# Substitutions in an antibody Fv against a phage DUF1825 protein

The target was a DUF1825 domain-containing protein from Caudoviricetes, the tailed phages. Its modelled site was mostly helical, with an adjoining loop.

Target sequence: MNFLDSEIVQQEMKDIEILQNKVYSNVFTFPNMNDKDKIEHIECLEELIGKQQIFYKRLSLSNDPKAKEMKKNVMESAEMFGFQSDGDLSLMFSQLSETISKMKQQLDKS

Starting Fv: VH: EVQLVQSGAEVKKPGESLKISCKASGYTFTKFLIGWVRQMPGKGLEWMGIIFPRNSETRYSPSFQGQVTISADKSISTAYLQWSSLKASDTAMYYCARANVLFGRLSYWGQGTLVTVSS VL: DIQMTQSPSSLSASVGDRVTITCQASQDIEFYLNWYQQKPGKAPKLLIYDADTLRTGVPSRFSGSGSGTDFTLTISSLQPEDIATYYCQQHYESLIATFGQGTKVEIK

Predicted structure:
Amino acid sequence: MNFLDSEIVQQEMKDIEILQNKVYSNVFTFPNMNDKDKIEHIECLEELIGKQQIFYKRLSLSNDPKAKEMKKNVMESAEMFGFQSDGDLSLMFSQLSETISKMKQQLDKS
Amino acid sequence: EVQLVQSGAEVKKPGESLKISCKASGYTFTKFLIGWVRQMPGKGLEWMGIIFPRNSETRYSPSFQGQVTISADKSISTAYLQWSSLKASDTAMYYCARANVLFGRLSYWGQGTLVTVSS
Amino acid sequence: DIQMTQSPSSLSASVGDRVTITCQASQDIEFYLNWYQQKPGKAPKLLIYDADTLRTGVPSRFSGSGSGTDFTLTISSLQPEDIATYYCQQHYESLIATFGQGTKVEIK
């Protein structure tokens, strides 16, 4: 598990880091984006959340001690959307998905 | 456990400088924003500004632009609010709060720092 | 700047009463509105985010509703521990937040 999962885990972490950096670079600019760029940003958020959920599930199946630290990092990264982590990550990801749906609905009204 | 611990109360005279601090613990400091909120005696909450410690980008409320400086030292997980020359009208409670990068939710607040400026 | 106007500025109600606080934005802010509770001598606490989502641990007697320019915080059955000042806060402008002036809630 450790060696094979380590390579897959490293790639998943890199993919998540790339998406997080895109989100971080737009923290100060998102409100002023045109509709096309806002849609692209929301799609980036959807992809990020999806990868975080898959990654968390993978880590939860592992007995590797490093998985505990990685799960903590995933939890903390999910909290960047304003949800308090209180040990129920299924609820947290559900709330994040609902928030993204609200953002998409608002753009469709325009 | 996420905690924001602010520096202690200050009693100052007009014209003096001041730097108050907000030390964060229990989370990765560079993943979240830190905002500052003023509350004058008997009054409501006023948003002052915000910093992203990852890259030190700041944004100020127009009412506070040029009036204060917000900064952070990520090596010690601490944000700062600073005046070069205090006025009596700066007498207030000052809160720091952790904000999420996308949604401006102030989920965790410091205990507040009372600043009293009087001659 | 987006201006946030709360009504009423203060109210007194009996234990068990339904309490309603309104918040009006000067422009369409979609769902980007939060509610905070500040008890005397304490820092504010986030109650409700994105207009209608209760923060984990907040009693179910609190609810939020609205979108666009008109928002409501409701306490279905007022309790003694709900004595506080309540603030709405827009975050439509992302990193430039504006608070309402607050609504003080007291027990008769």
């Amino acid at each position: 598990m450790n060696f094979l999962d380590s390579e897959i885990v490293q790639q998943e972490m890199k993919d998540i880091e790339i998406l997080q950096n895109k989100v971080y670079s737009n923290v100060f600019t998102f409100p002023n984006m045109n509709d096309k760029d806002k849609i692209e940003h929301i799609e980036c958020l959807e992809e990020l959340i999806g990868k975080q959920q898959i990654f968390y599930k993978r880590l939860s199946l592992s007995n590797d001690p490093k998985a505990k630290e990685m799960k903590k990092n995933v939890m903390e990264s999910a909290e960047m959307f304003g949800f308090q982590s209180d040990g129920d990550l299924s609820l947290m990801f559900s709330q994040l998905s609902e928030t993204i749906s609200k953002m998409k609905q608002q753009l469709d009204k325009s | 456990e996420v905690q924001l611990v602010q520096s202690g109360a200050e009693v100052k005279k007009p014209g003096e400088s001041l730097k108050i601090s907000c030390k964060a613990s229990g989370y990765t400091f560079t993943k979240f924003l830190i905002g500052w909120v003023r509350q004058m005696p008997g009054k409501g909450l006023e948003w002052m500004g915000i910093i992203f410690p990852r890259n030190s980008e700041t944004r100020y409320s127009p009412s506070f632009q040029g009036q204060v400086t917000i900064s952070a030292d990520k090596s010690i997980s601490t944000a700062y609010l600073q005046w070069s020359s205090l006025k009596a009208s700066d007498t207030a409670m000052y809160y720091c709060a952790r904000a999420n990068v996308l949604f401006g939710r102030l989920s965790y607040w410091g205990q507040g720092t009372l600043v009293t400026v009087s001659s | 700047d987006i201006q946030m106007t709360q009504s009423p500025s203060s109210l007194s109600a009996s234990v068990g009463d339904r309490v309603t606080i309104t918040c009006q934005a000067s422009q369409d802010i979609e769902f980007y509105l939060n509610w905070y509770q500040q008890k005397p001598g304490k820092a504010p606490k986030l109650l409700i985010y994105d207009a209608d989502t209760l923060r984990t641990g907040v009693p179910s007697r609190f609810s939020g509703s609205g979108s666009g320019t008109d928002f409501t915080l409701t306490i279905s059955s007022l309790q003694p521990e709900d004595i506080a000042t309540y603030y709405c806060q827009q975050h439509y402008e992302s990193l430039i937040a504006t608070f309402g002036q607050g609504t003080k809630v007291e027990i008769k």

H: and L: mark the binder's heavy and light chains, and unprefixed residues belong to the target. Numbering is sequential along each chain, with no antibody scheme applied.

The site offered hydrophobic side chains such as Y24, V27, F28, M80, F81 and M103, along with polar ones including N21, H41, E76 and K102. The loop contributed G82, F83, Q84 and D86. All structures and binding outcomes here were predicted in silico from a model's assessment of the interface, and none was measured. Each mutant was built on and compared with the incumbent, the best design up to that point.

## H:F32→D and L:R55→Y

Combining H:F32→D in CDR-H1 with L:R55→Y in CDR-L2 reduced predicted binding. H:F32 had rested against E76, E79 and M80, whereas aspartate only grazed the latter two, and H:K31 lost its salt bridge to E76. L:Y55 replaced a hydrogen bond to Q84 with packing. A carboxylate beside two glutamates was a plausible liability, though it was not tested alone.

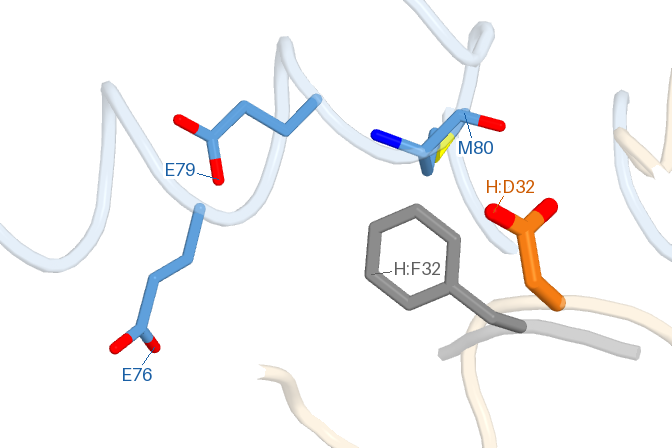
H:F32→D near E76, E79 and M80, with the old side chain gray, the new one orange and target residues blue. These views use one predicted model apiece and draw its polar contacts as dashes; a bond that most other predictions lack is treated as absent in the text.

## L:Y32→F and L:T53→D

L:Y32→F in CDR-L1 and L:T53→D in CDR-L2 were predicted to destabilize the complex. The positions stayed in marginal contact with M103 and K102, respectively, but L:D50 lost its backbone hydrogen bond to K102. Another acid near L:D50 and L:D52 may have disturbed how the loop held that lysine.

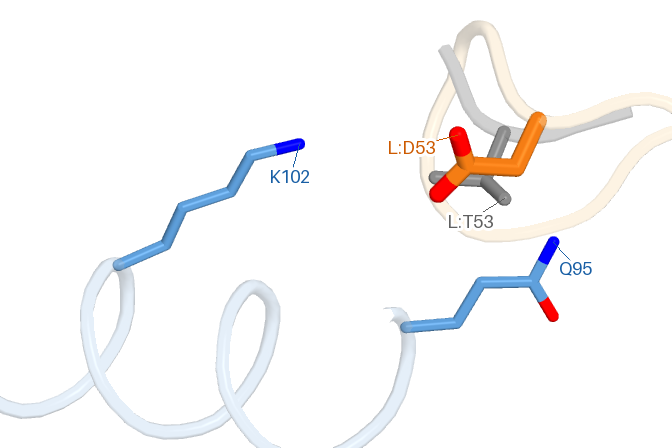
L:T53→D beside Q95 and K102.

## H:R98→P, H:N100→K, H:F103→Y and L:D50→E

With H:R98→P, H:N100→K and H:F103→Y in CDR-H3, plus L:D50→E in CDR-L2, predicted binding was greatly reduced. Previously, H:N100 had hydrogen-bonded to the E79 backbone and H:F103 had lain against F81, T99 and M103. The mutant could not be placed reliably on the target, so its contacts offered no explanation.

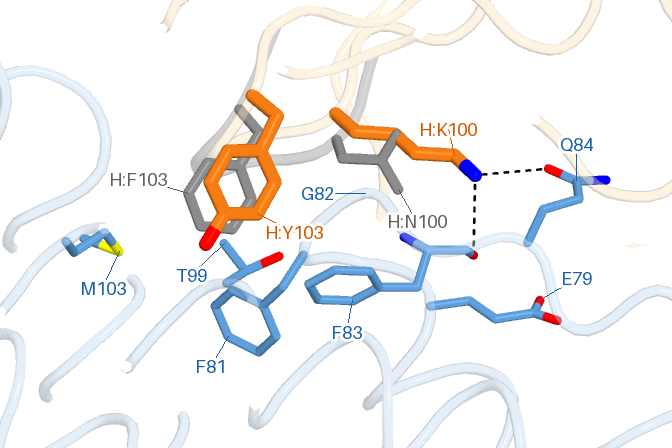
H:N100→K and H:F103→Y with E79, F81, T99 and M103.

## H:T28→R, H:L102→Y, H:Y108→P and L:Y49→M

H:T28→R in CDR-H1, H:L102→Y and H:Y108→P in CDR-H3, and framework L:Y49→M left predicted binding essentially unchanged. H:L102 had touched V23, L45 and F81. Tyrosine kept the latter two, reached M103 and hydrogen-bonded to H41. H:R28 preserved a backbone bond to E76, but H:K31 lost its salt bridge and L:M49 let go of F83. Gains and losses may have cancelled.

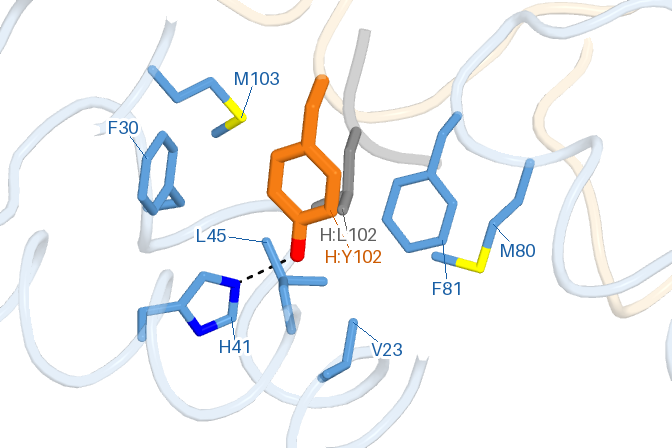
H:L102→Y among V23, H41, L45, F81 and M103.

## H:T28→S, H:L33→F, H:R54→G and L:Y92→D

Predicted binding was reduced by H:T28→S and H:L33→F in CDR-H1, together with H:R54→G in CDR-H2 and L:Y92→D in CDR-L3. Serine retained threonine's hydrogen bonds to E76, and H:F33 added F28 to its V27 contact. Glycine, however, gave up arginine's bond to N21 and its packing against Y24, while H:K31 disengaged from E76 and S77. Those losses probably outweighed the added aromatic contact.

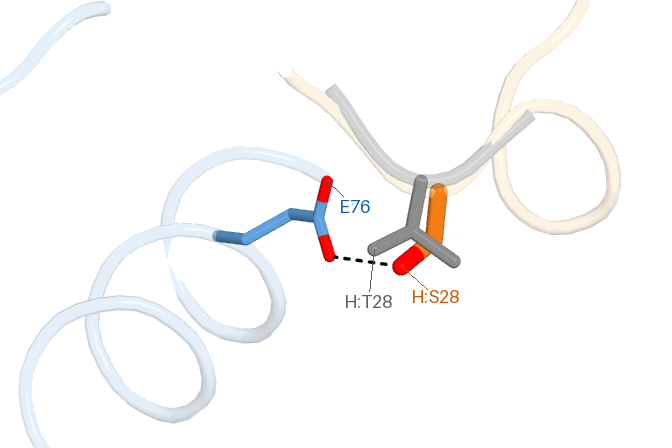
H:T28→S next to E76.

## H:L102→Q and L:L95→S

H:L102→Q in CDR-H3 and L:L95→S in CDR-L3 improved predicted binding, and this mutant replaced the starting design as incumbent. Glutamine kept leucine's contacts with L45 and F81 while adding a hydrogen bond to H41 and a backbone-to-backbone bond with M80. L:S95 retained F28 but lost V27. A polar tip seemed to suit a hydrophobic pocket containing a histidine, although neither substitution was isolated.

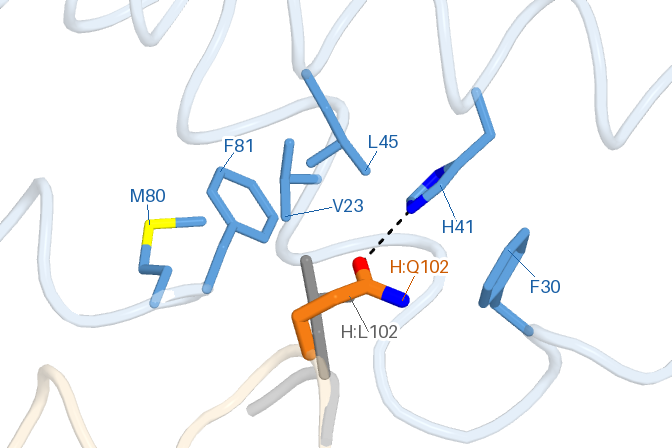
H:L102→Q among H41, L45, M80 and F81.

## L:F31→V and L:Y49→W

The pairing of L:F31→V in CDR-L1 with framework L:Y49→W was predicted to destabilize the complex. L:F31 had spanned K102, M103 and Q106, a surface that valine was apparently too short to reach. L:Y49 had met F83 and hydrogen-bonded to Q95, whereas tryptophan merely brushed G82 and Q84.

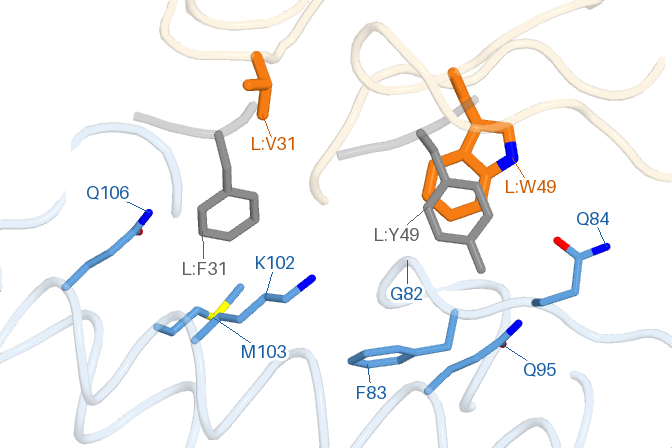
L:F31→V and L:Y49→W with F83, Q95, K102, M103 and Q106.

## H:R54→M and H:N100→L

H:R54→M in CDR-H2 and H:N100→L in CDR-H3 sharply reduced predicted binding. Methionine stayed against Y24 but lost the bond to N21. Leucine touched M80 and G82 but lacked asparagine's hydrogen bonds to the E79 and G82 backbones. Nonpolar contact seemed a poor replacement for polar bonds at one or both positions.

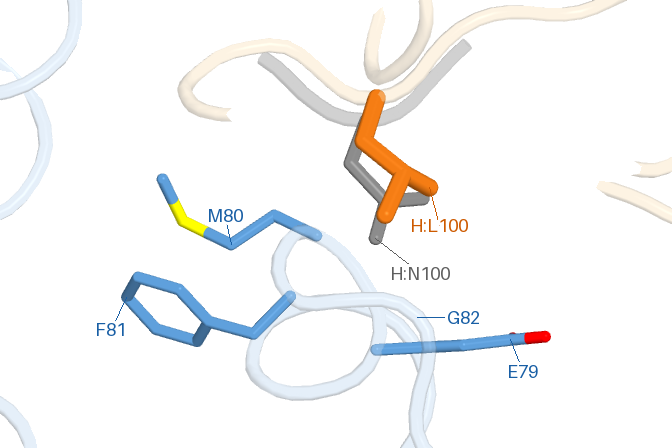
H:N100→L beside E79, M80, F81 and G82.

## H:E57→T, H:R59→Q, H:R98→K and L:Y49→F

Together, H:E57→T and H:R59→Q in CDR-H2, H:R98→K in CDR-H3 and framework L:Y49→F reduced predicted binding. Both CDR-H2 positions still met F28, and H:K98 remained at the edge of E79. Without the hydroxyl, L:F49 lost the Q95 hydrogen bond, and F83 slipped away from it, L:L46 and L:R55. A looser hold on that loop was a possible cause.

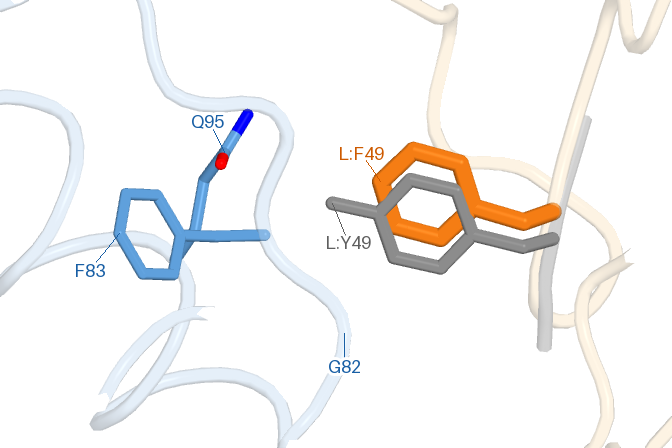
L:Y49→F near G82, F83 and Q95.

## H:V101→M and H:F103→Y

The CDR-H3 substitutions H:V101→M and H:F103→Y were predicted to destabilize the complex. The binder shifted, and H:Y103 left the F81, T99 and M103 patch for V27 and F28. H:M101 lost Y24 but reached V23, M80 and F81, while H:N100 and H:Q102 lost hydrogen bonds. The patch may have accommodated a hydroxyl poorly, though methionine could also have driven the shift.

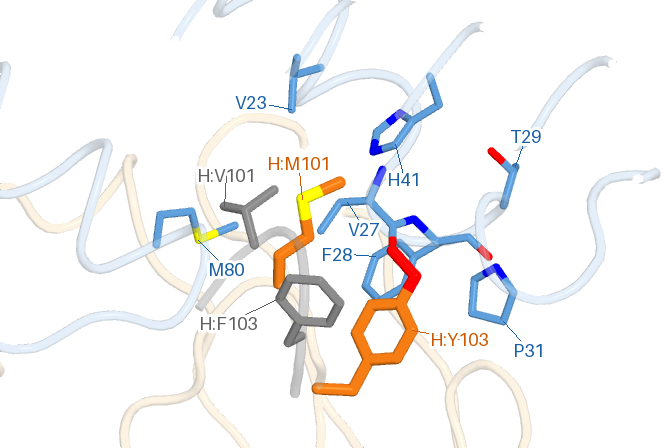
H:V101→M and H:F103→Y with V23, V27, F28 and M80.

## H:S107→G and L:S94→L

Predicted binding was improved by H:S107→G in CDR-H3 and L:S94→L in CDR-L3, and both entered the incumbent. Glycine gave up contact with F83. Leucine lost serine's hydrogen bond to the F28 backbone but still lay against that residue. The contacts alone did not explain the gain, though a larger nonpolar side chain may have covered the aromatic ring better.

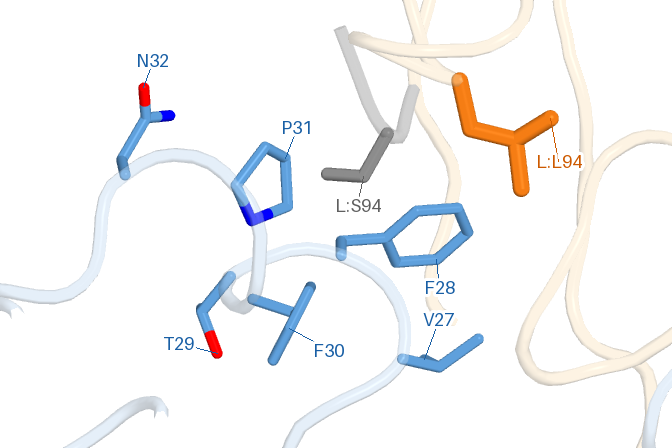
L:S94→L near V27, F28 and P31.

## H:F52→E and H:R105→K

After H:F52→E in CDR-H2 and H:R105→K in CDR-H3, predicted binding was about unchanged, and the incumbent stayed. Glutamate kept Y24 but lost V27, while lysine exchanged a bond to the F81 backbone for contact with F83. A new backbone hydrogen bond from H:T30 to Y24 may have helped compensate.

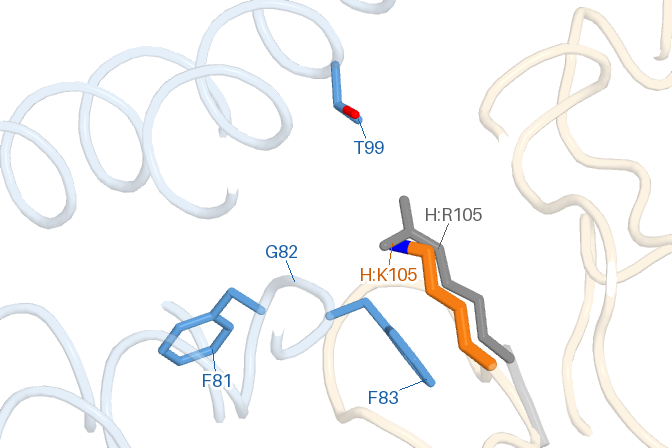
H:R105→K beside F81, G82, F83 and T99.

## H:F52→Y, H:F103→L, L:F31→R and L:E93→D

H:F52→Y, H:F103→L, L:F31→R and L:E93→D, each in a different CDR, were predicted to destabilize the complex severely. No dependable binding arrangement emerged, leaving the cause uncertain. H:F103 and L:F31 had both covered M103, so removing both rings while placing arginine near K102 could have been costly.

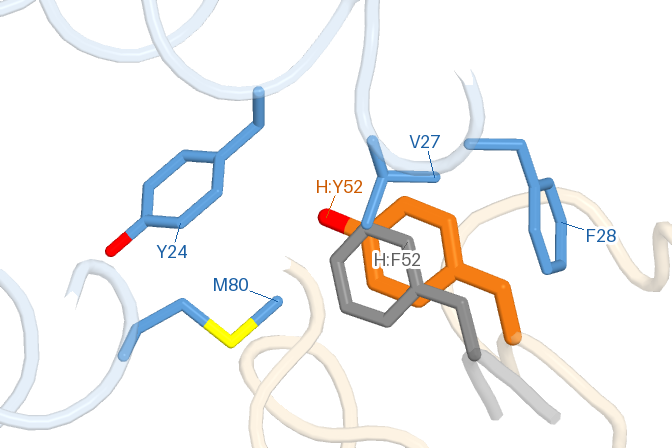
H:F52→Y with Y24, V27, F28 and M80.

## H:R54→Q and L:L94→S

H:R54→Q in CDR-H2 and the reversion L:L94→S in CDR-L3 reduced predicted binding. Glutamine kept Y24 but, like glycine and methionine before it, made no bond to N21. Serine traded packing against F28 for a hydrogen bond to the V27 backbone. The result fitted a preference for H:R54, L:L94 or both.

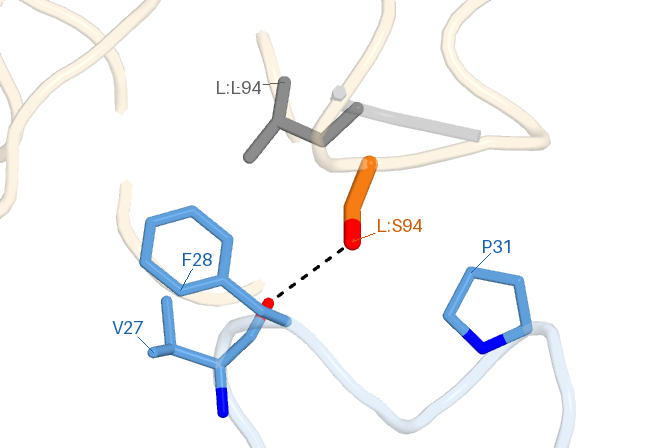
L:L94→S beside V27, F28 and P31.

## H:Y27→L and H:N100→R

Predicted binding was greatly reduced with H:Y27→L in CDR-H1 and H:N100→R in CDR-H3. H:L27 remained peripheral, and arginine kept the E79 backbone bond while adding contacts with F81 and G82. However, H:F32 lost E76 and E79, and H:Q102 lost F81. The longer arginine may have displaced its neighbours, or removing tyrosine may have reshaped CDR-H1.

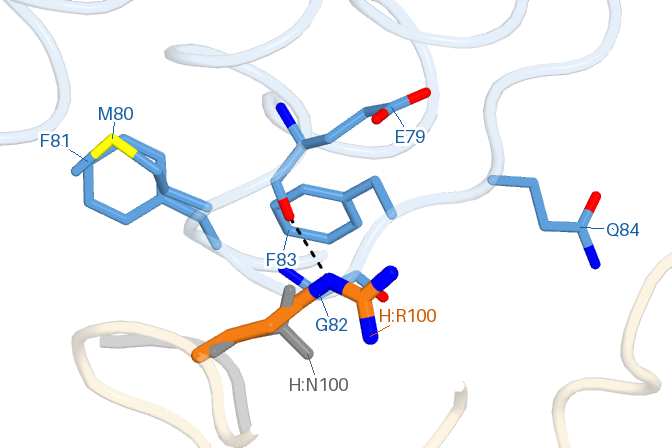
H:N100→R near E79, M80, F81 and G82.

## L:F31→W and L:Y32→L

The CDR-L1 substitutions L:F31→W and L:Y32→L left predicted binding roughly unchanged and were not retained. Tryptophan kept K102 and M103 and reached T99 instead of Q106, while L:L32 lost only glancing contacts. L:D50 lost its bond to K102 and L:L94 its contact with F28, but keeping an aromatic ring over M103 may have limited the cost.

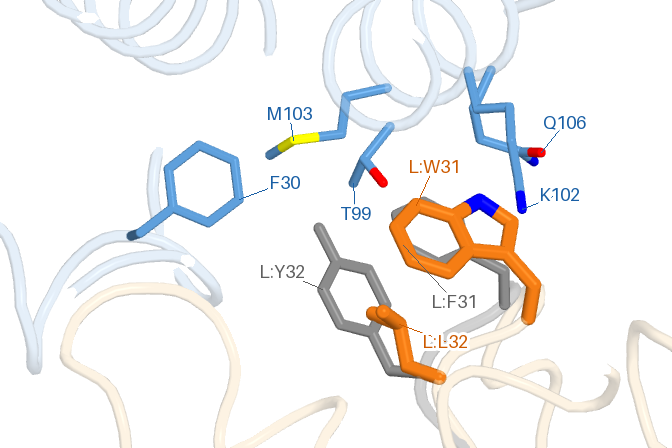
L:F31→W and L:Y32→L with F30, T99, K102, M103 and Q106.

## H:K31→R, H:L33→F, H:V101→L and L:H91→T

H:K31→R and H:L33→F in CDR-H1, H:V101→L in CDR-H3 and L:H91→T in CDR-L3 were predicted to stabilize the complex, giving a new incumbent. Arginine kept the E76 salt bridge and exchanged a hydrogen bond to S77 for bonds to the side chain and backbone of N73, as its branched guanidinium group allows. H:F33 met the aromatic Y24 and F28, where leucine had met V27 and F28.

H:L101 kept the M80 backbone bond and moved its packing from Y24, V27 and M80 to F81. Neither L:H91 nor L:T91 made lasting contact. Nearby, H:N55 and H:E57 gained hydrogen bonds to Y24. No single substitution could be credited, and H:L33→F had also appeared in a mutant with reduced predicted binding.

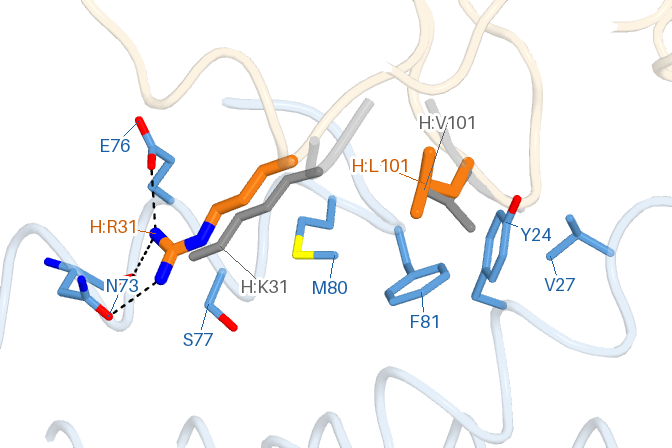
H:K31→R and H:V101→L with Y24, N73, E76, M80 and F81.

## The resulting design

The best design overall carried H:K31→R, H:L33→F, H:V101→L, H:L102→Q, H:S107→G, L:H91→T, L:S94→L and L:L95→S. Its predicted binding was greatly improved over the start, and its interface was modelled with confidence.

Final Fv: VH: EVQLVQSGAEVKKPGESLKISCKASGYTFTRFFIGWVRQMPGKGLEWMGIIFPRNSETRYSPSFQGQVTISADKSISTAYLQWSSLKASDTAMYYCARANLQFGRLGYWGQGTLVTVSS VL: DIQMTQSPSSLSASVGDRVTITCQASQDIEFYLNWYQQKPGKAPKLLIYDADTLRTGVPSRFSGSGSGTDFTLTISSLQPEDIATYYCQQTYELSIATFGQGTKVEIK

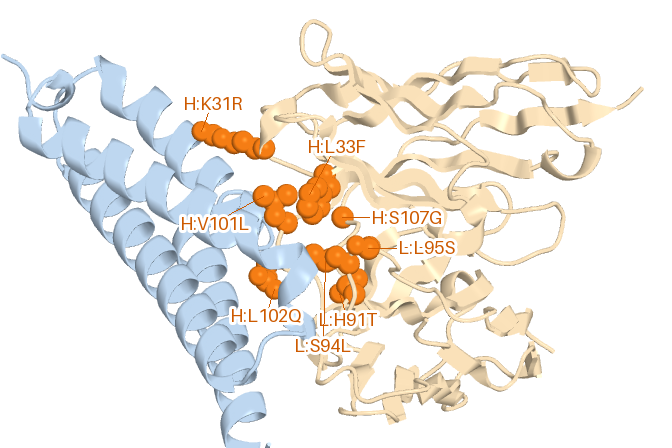
The whole final complex, with the target pale blue, the binder pale orange and side chains that differ from the start as orange spheres.

## What this target wanted from a binder

The predictions favored a CDR-H3 that combined hydrogen bonding with hydrophobic packing around M80 and F81. That meant a compact amide at H:N100 for the target backbone, an aliphatic side chain at H:L101, a polar tip at H:Q102 for H41, and a plain phenyl ring at H:F103 for L45, F81, T99 and M103.

Around this core, they favored aromatic or aliphatic cover for Y24, V27 and F28, supplied by H:F33 and L:L94, and an aromatic residue at L:F31 over M103. The acidic patch at E76 and E79 was matched by cationic H:R31 and uncharged H:F32. At the edges, H:R54 bonded to N21 and L:Y49 to Q95.

The predictions disfavored mutants that put an acid at H:F32, replaced H:N100, H:F103 or H:R54, or removed the ring at L:F31. Because every mutant combined substitutions, these preferences remained inferences, best supported where different replacements at one position pointed the same way.